Researcher: A methionine sits amid the helical face of our target, a GYD domain-containing protein from an unclassified Rhodoblastus.

The target sequence is: MTTFVTLYNFTGQGRRTIKDTVKRAEAAKAAALQSGVKIKEILWLQGQYDIMVITESPDDAAANAFSIALLQMGNLRGQTLRAFTATEMTEILAKVP

The starting minibinder is: GEEELRRQYQRLFRRMERMLRRHPGDKRARRLLKKARKALKAGDFEKFYANAVVFLAHIAANQ

Structure prediction before any mutation:
């Protein structure tokens, strides 16, 4: 399983329909599972970004496809970051000469 | 509001229909589109959103 962090901002469309943001997140969580993506955490933020999402996925293609789908819904803009757990990071560091 | 959301989802649905025409043999995409249309007609925007996200993710994965 691979971990991703996505940082979002609302688009104009997303802001105009802001009252739906929590229900959209719940629907997205259920939809993600159908695509093989598990949303582990969703947080609404105060600052430069509006939403942070942590996901686990079996591969990069599934994660990318789901991320593209959310962007195409038109409520969010964002970027996805490949994230490493402490366990993964430990394994990576063991390979450093 | 609800009227804004309906207009937003109607536009998205028409885009989804165009995407399906590029995938004529894709039975799963067709089923998801049918579910999204039914939800939109019923005014069930939560169910529309869920089916639309799955449809779009499926299309993206099969590019």
């Amino acid at each position: 399983m691979t971990t991703f962090v996505t940082l979002y901002n609302f688009t104009g469309q997303g802001r105009r329909t802001i009252k739906d943001t929590v229900k959209r997140a719940e629907a997205a969580k259920a939809a993600a599972l159908q695509s093989g993506v598990k949303i582990k955490e969703i947080l609404w933020l105060q600052g430069q970004y509006d939403i942070m999402v942590i996901t686990e996925s079996p591969d990069d293609a599934a994660a990318n496809a789901f991320s593209i789908a959310l962007l195409q819904m038109g409520n969010l803009r964002g970027q996805t970051l490949r994230a490493f757990t402490a366990t993964e990071m430990t394994e990576i560091l063991a390979k450093v000469p | 509001g609800e009227e804004e959301l309906r207009r937003q989802y109607q536009r998205l649905f028409r885009r989804m229909e165009r995407m399906l025409r590029r995938h004529p043999g894709d039975k799963r995409a067709r089923r998801l589109l049918k579910k999204a249309r039914k939800a939109l007609k019923a005014g069930d925007f939560e169910k529309f959103y869920a089916n639309a996200v799955v449809f779009l993710a499926h299309i993206a994965a099969n590019q």

How do they meet?

Modeller: That methionine is M73, and the binder's L12, Y49, A52, V53 and L56 gather around it. The binder's third helix covers a largely nonpolar patch, while its first reaches the target's Q13, R16 and T17. Every structure and binding effect here is inferred by computation, not observed.

Researcher: The first round changes the binder's Q to E at position 8 and A to R at 61. Q8 hydrogen-bonds to target Q13, and A61 grazes target A65. Would this variant outcompete the start?

Modeller: Yes, it is predicted to, and it becomes the incumbent. E8 still leans on Q13, without the hydrogen bond. R61 forms a salt bridge with target D59 and lies against A62, while binder Y9 gains contact with target M73 and N75. The charge pair may help, though neither change is tested alone.

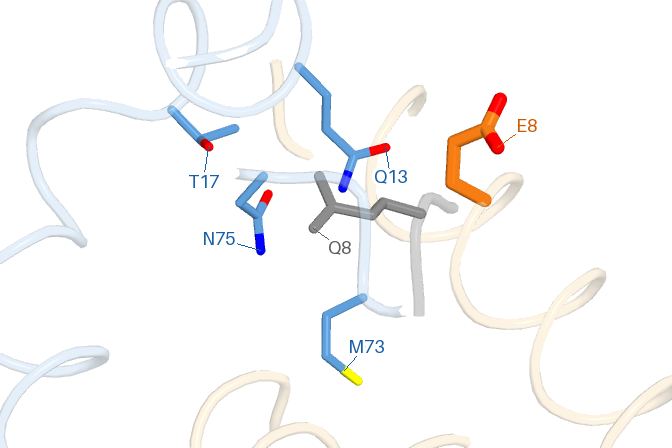
Q to E at position 8 near target Q13, T17, M73 and N75, with the old side chain gray, the new one orange and target residues blue. Dashes in these pictures mark polar contacts in a single prediction; some don't hold up in repeat predictions, and the text doesn't count them.

Researcher: Next come E to R at position 46 and A to N at 57. E46 makes a salt bridge with target K23, and A57 skims S35, A65, F66 and A69. Would these disrupt binding?

Modeller: Yes, severely, by prediction. No reliable bound arrangement emerges. Arginine might repel K23, and asparagine might crowd a close-fitting spot.

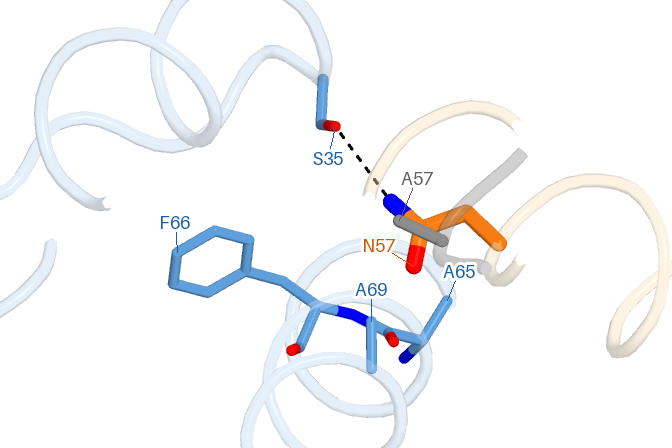
A to N at position 57, with target S35, A65, F66 and A69.

Researcher: Take L to H at position 5 and A to W at 52. L5 rests on target Q13 and T17, and A52 on M73. Would I regret ordering that?

Modeller: Probably; predicted binding gets far worse, and the binder finds no convincing placement. Tryptophan may be too large beside M73, though the histidine could also be responsible.

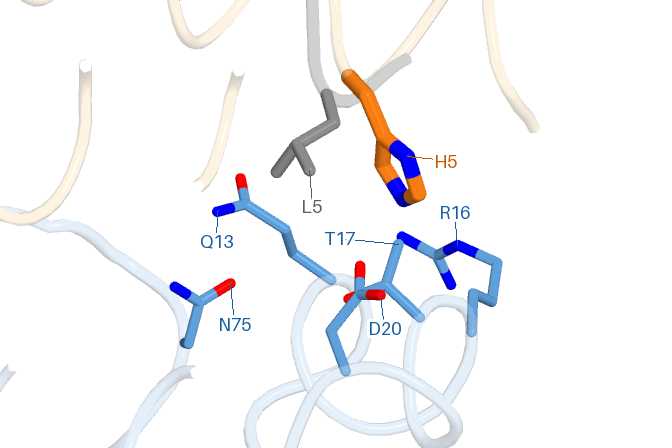
L to H at position 5, overlaid on the earlier pose, near target Q13, R16, T17, D20 and N75.

Researcher: Consider R to K at position 28 and V to F at 53. R28 hydrogen-bonds to the backbone of target Q34, and V53 nestles among A31, F66, L70 and M73. Tell me if this compromises binding.

Modeller: Yes, the modelled binding is weaker. K28 loses the hydrogen bond. F53 additionally reaches target A28 and A69, but binder Y9 leaves M73. The ring may overfill a space that suits valine; touching more need not mean fitting better.

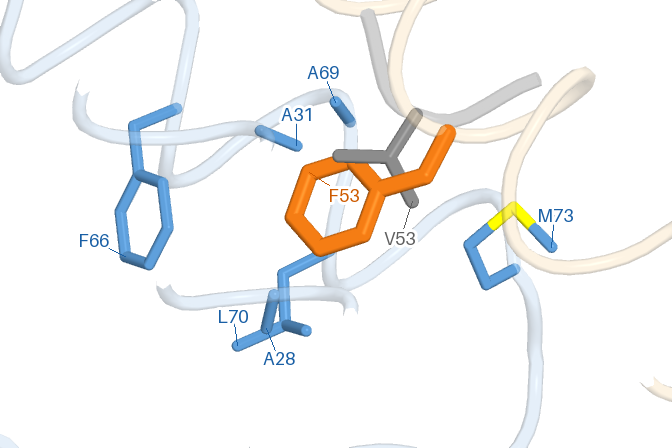
V to F at position 53 among target A28, A31, F66, A69, L70 and M73.

Researcher: Now E to Q at position 46 and F to Y at 48. E46 pairs with target K23, and F48 only brushes M73. Would this outcompete the incumbent?

Modeller: Yes, plausibly it would, and both changes carry forward. Q46 hydrogen-bonds to target E26 and the K23 backbone, and Y48 settles against M73. An amide can donate hydrogen bonds and avoids repelling E26, which may outweigh the lost salt bridge. The tyrosine may contribute too.

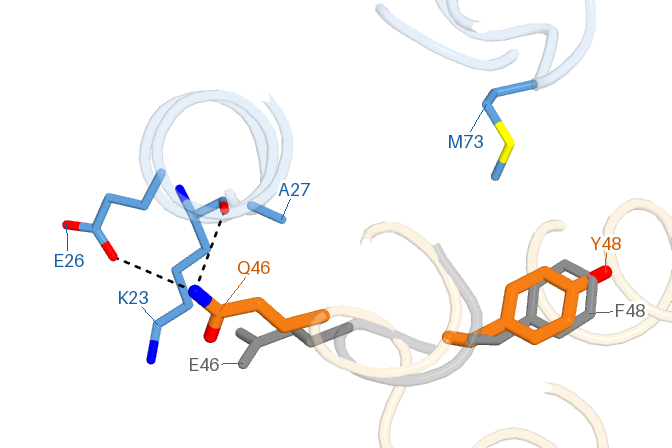
E to Q at position 46 and F to Y at 48, with target K23, E26, A27 and M73.

Researcher: Would L to N at position 12 and H to R at 23 disrupt binding? L12 touches target M73, while H23 is in a loop without lasting target contact.

Modeller: No, predicted binding looks undisturbed, and the incumbent stays. N12 still touches M73 and R23 remains out of contact, so leucine seems dispensable at 12.

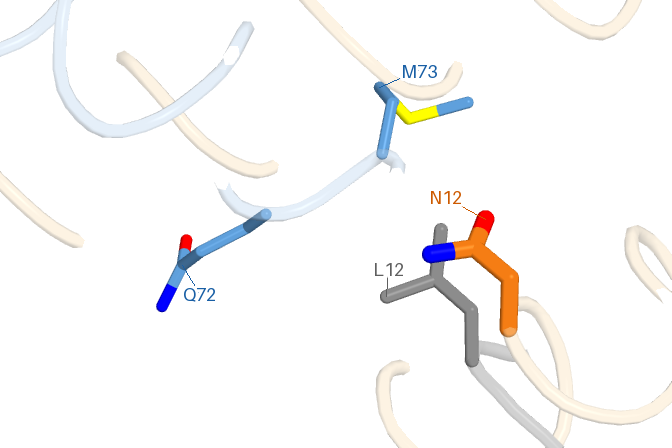
L to N at position 12 beside target Q72 and M73.

Researcher: This round has E to V at position 4, Q to Y at 46, Y to R at 48 and A to R at 52. E4 forms a salt bridge with target R16, Q46 bonds to K23 and E26, and Y48 and A52 flank M73. Is it an order I'd regret?

Modeller: Probably; expected binding falls sharply, with no trustworthy complex. Putting charges around nonpolar M73 while removing polar partners elsewhere could explain it.

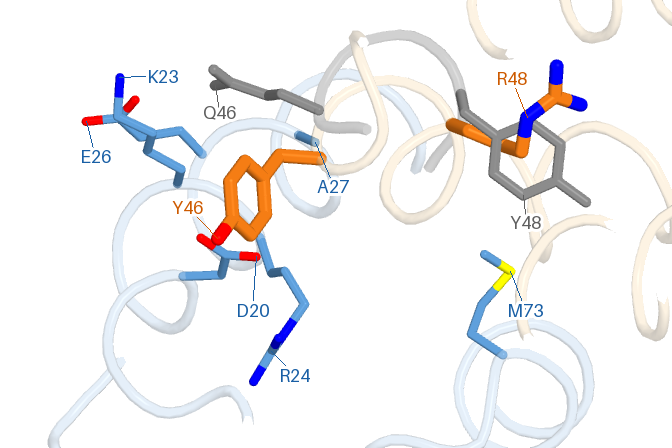
Q to Y at position 46 and Y to R at 48, overlaid on the earlier pose, near target D20, K23, R24, E26, A27 and M73.

Researcher: Try E to L at position 4, L to A at 12, A to S at 57 and R to W at 61. The old residues meet target R16, M73, A65 and D59, respectively. Tell me if binding is compromised.

Modeller: Yes, heavily, in the prediction. L4 and W61 still touch R16 and D59 but cannot form salt bridges. A12 loses M73, and S57 makes only glancing contact. Losing both charge pairs is a plausible cause.

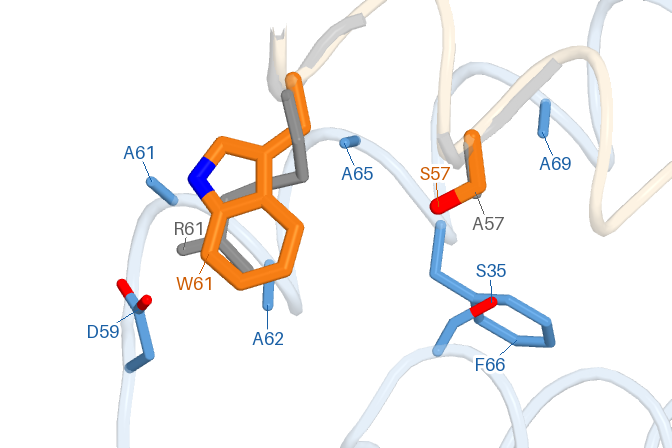
R to W at position 61 and A to S at 57, with target S35, D59, A61, A62, A65, F66 and A69.

Researcher: What about E to Q at position 8 and R to L at 61? E8 leans on target Q13, and R61 pairs with D59 while lying over the target's A61, A62 and A65. Would that outcompete the incumbent?

Modeller: No, it is predicted to lose. Q8 regains its hydrogen bond to Q13, and L61 covers the same alanines without the salt bridge. That suggests the charge at 61 matters, although position 8 changes too.

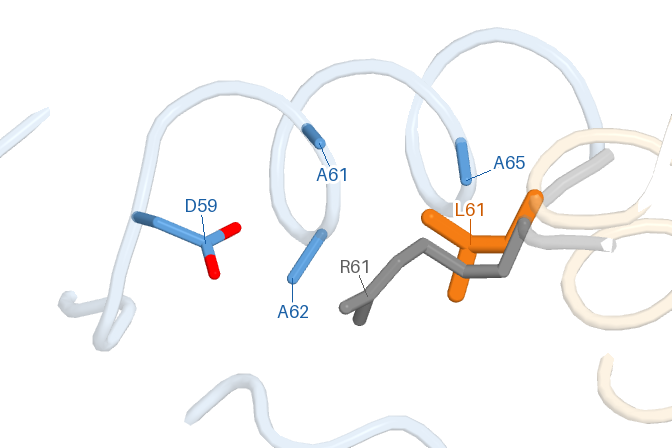
R to L at position 61, with target D59, A61, A62 and A65.

Researcher: Would Q to W at position 46 and A to E at 57 disrupt binding? Q46 bonds to target K23 and E26, and A57 sits against A65.

Modeller: Yes, modelled binding is badly disrupted. W46 touches K23 but loses the hydrogen bonds. E57 bonds to target S35, yet brings a charge against A65 and F66, where shedding water is probably costly.

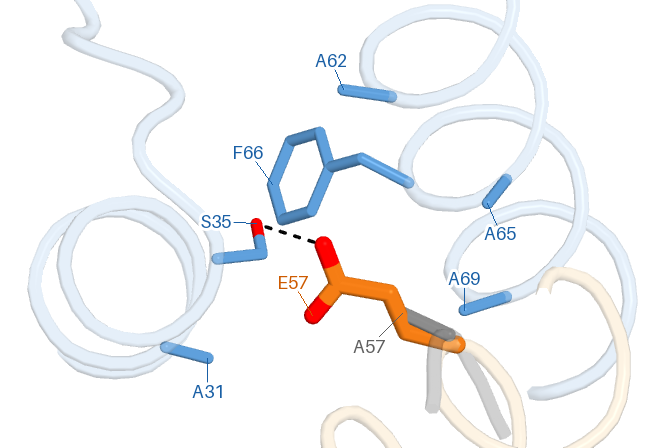
A to E at position 57, with target A31, S35, A62, A65, F66 and A69.

Researcher: Would I regret E to N at position 4 with R to P at 28? E4 pairs with target R16, and R28 bonds to the Q34 backbone.

Modeller: Probably; predicted binding gets worse. N4 hardly reaches R16, and P28 has no lasting target contact. Both polar links go, and proline may also strain the binder's second helix.

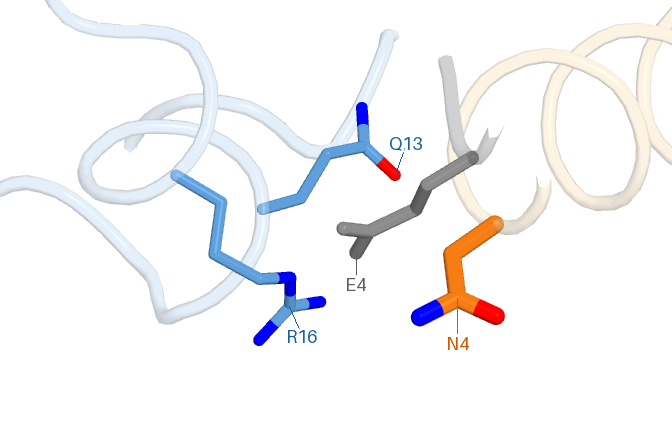
E to N at position 4 near target Q13 and R16.

Researcher: Next are L to G at position 56 and R to I at 61. L56 lies against target A69 and Q72, and R61 pairs with D59. Tell me if these compromise binding.

Modeller: Yes, the computed loss is large. I61 keeps the alanine contacts without the salt bridge, and G56 just grazes A69. Glycine probably leaves a gap and loosens the helix.

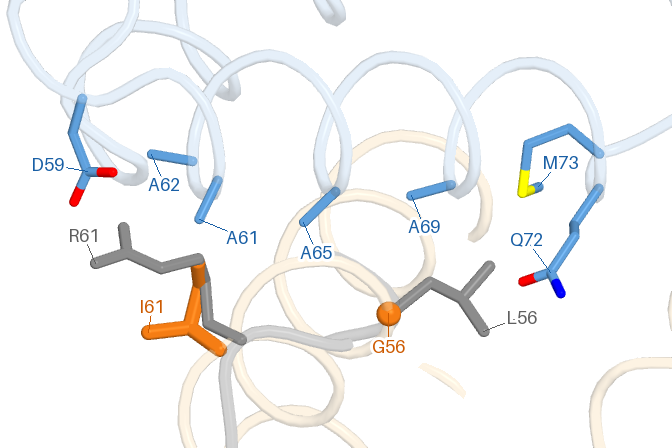
R to I at position 61 and L to G at 56, with target D59, A61, A62, A65, A69, Q72 and M73.

Researcher: Take G to S at position 1, V to A at 54, A to K at 60 and R to A at 61. G1 skims target R16 and T17, V54 contacts A31 and Q34, A60 touches A65, and R61 pairs with D59. Would this beat the incumbent?

Modeller: No, plausibly it would lose. S1 alters little and K60 adds target I68, but A54 and A61 fall short of their old partners. The lost packing and salt bridge may outweigh that gain.

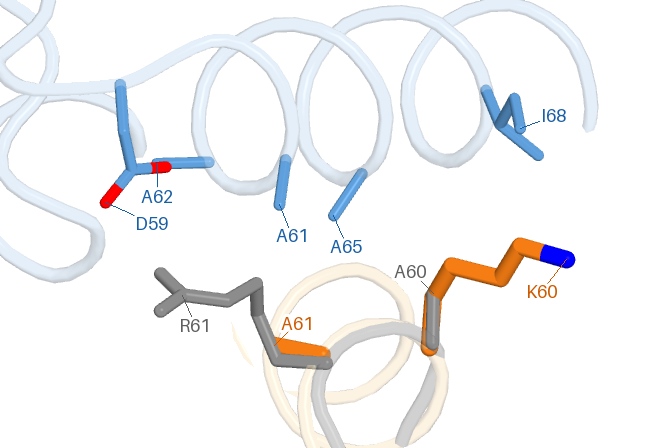
R to A at position 61 and A to K at 60, with target D59, A61, A62, A65 and I68.

Researcher: Would E to F at position 8 and A to R at 57 disrupt binding? E8 rests on target Q13, and A57 on A65.

Modeller: Yes, drastically, according to the prediction, which gives no dependable placement. Arginine may not fit at 57, and phenylalanine may suit the polar surroundings of 8 poorly.

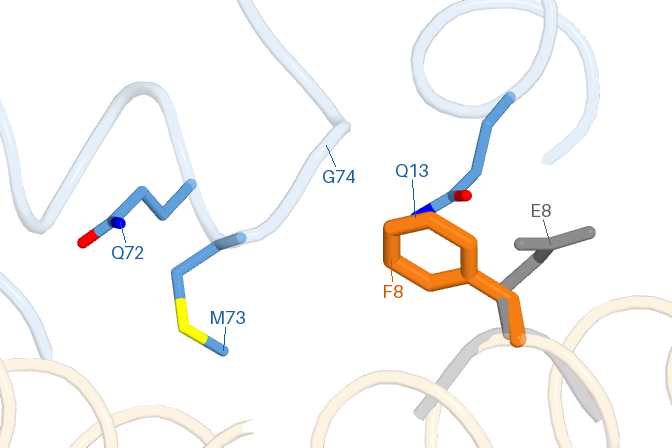
E to F at position 8, overlaid on the earlier pose, near target Q13, Q72, M73 and G74.

Researcher: Consider L to N at position 12, F to L at 13, H to R at 23 and A to I at 50. L12 touches target M73 and A50 touches A27, while F13 and H23 make no sustained target contact. Would I regret this one?

Modeller: No, it improves predicted binding, and all four enter the incumbent. I50 spreads across target A27, A30 and A31, and binder E8 now hydrogen-bonds to Q13 and N75. N12 only brushes Q72 and M73, and L13 and R23 stay clear. The changes at 12 and 23 were neutral together earlier, so isoleucine covering the alanines is an attractive explanation, though L13 could act indirectly.

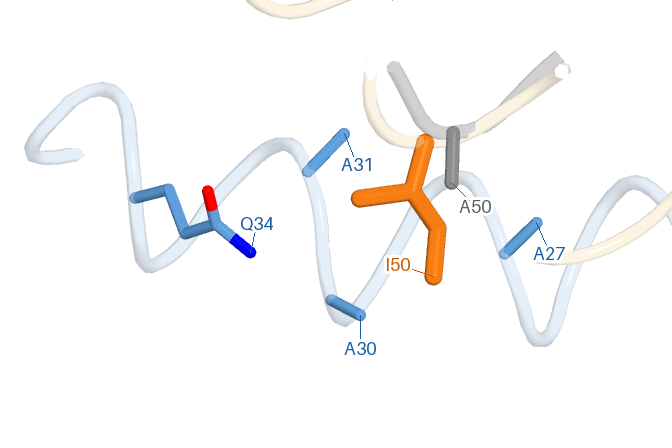
A to I at position 50, with target A27, A30, A31 and Q34.

Researcher: Now R to M at position 15, I to V at 50, A to Q at 57 and A to S at 60. R15 bonds to the backbone of target Q72, I50 covers those alanines, A57 skims the F66 area, and A60 meets A65 and I68. Tell me if binding is compromised.

Modeller: Yes, it is expected to weaken. M15 loses the hydrogen bond, V50 loses A30 and S60 loses I68. Q57 bonds to the target's A62 backbone and presses on S35, A65 and F66, apparently without compensating.

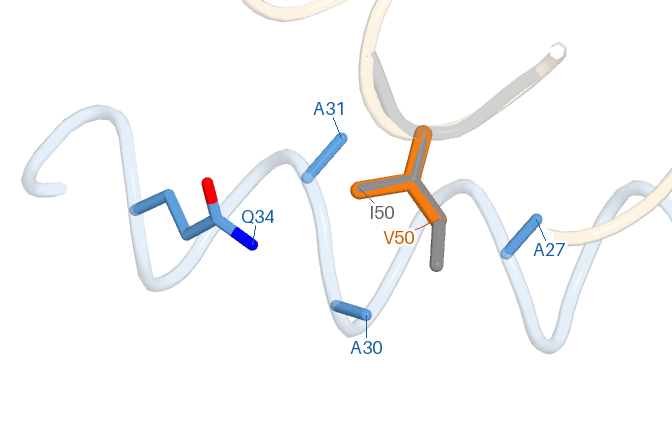
I to V at position 50, with target A27, A30, A31 and Q34.

Researcher: Which design is best overall?

Modeller: The incumbent from round fifteen, which also carries the changes from rounds one and five. It is predicted to bind far better than the start, with a confidently modelled interface.

Its sequence is: GEEELRREYQRNLRRMERMLRRRPGDKRARRLLKKARKALKAGDFQKYYINAVVFLAHIARNQ

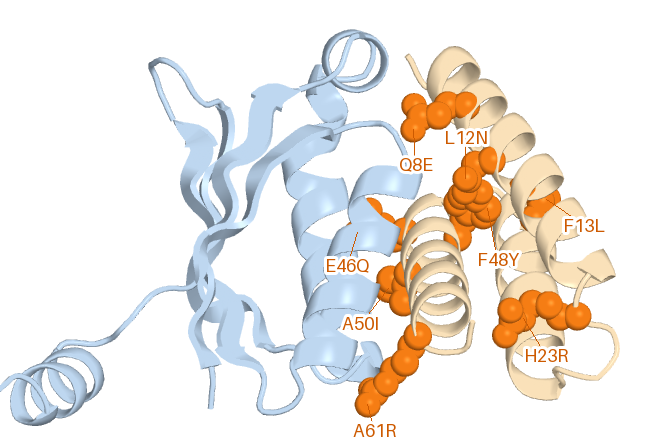
The final complex, with the target pale blue, the binder pale orange and side chains that differ from the start as orange spheres.

Researcher: What does this target want from a binder?

Modeller: The predictions favor a snug, mostly nonpolar third helix. Binder Y49, A52, V53 and L56 surround target M73, while I50 and V54 cover the area around A31. At the edges, they favor an acid at binder position 4 for target R16, a polar residue at 8 for Q13 and N75, and an amide at 46 for K23. Arginines at 15, 28 and 61 suit the target's Q72 backbone, Q34 backbone and D59.

They disfavor bulk at 52 and 53, glycine at 56, and loss of the charge pairs at 4 and 61. Every variant replacing alanine at 57 with a polar or charged residue also fares worse. Since changes always come in groups, each of these preferences remains an inference.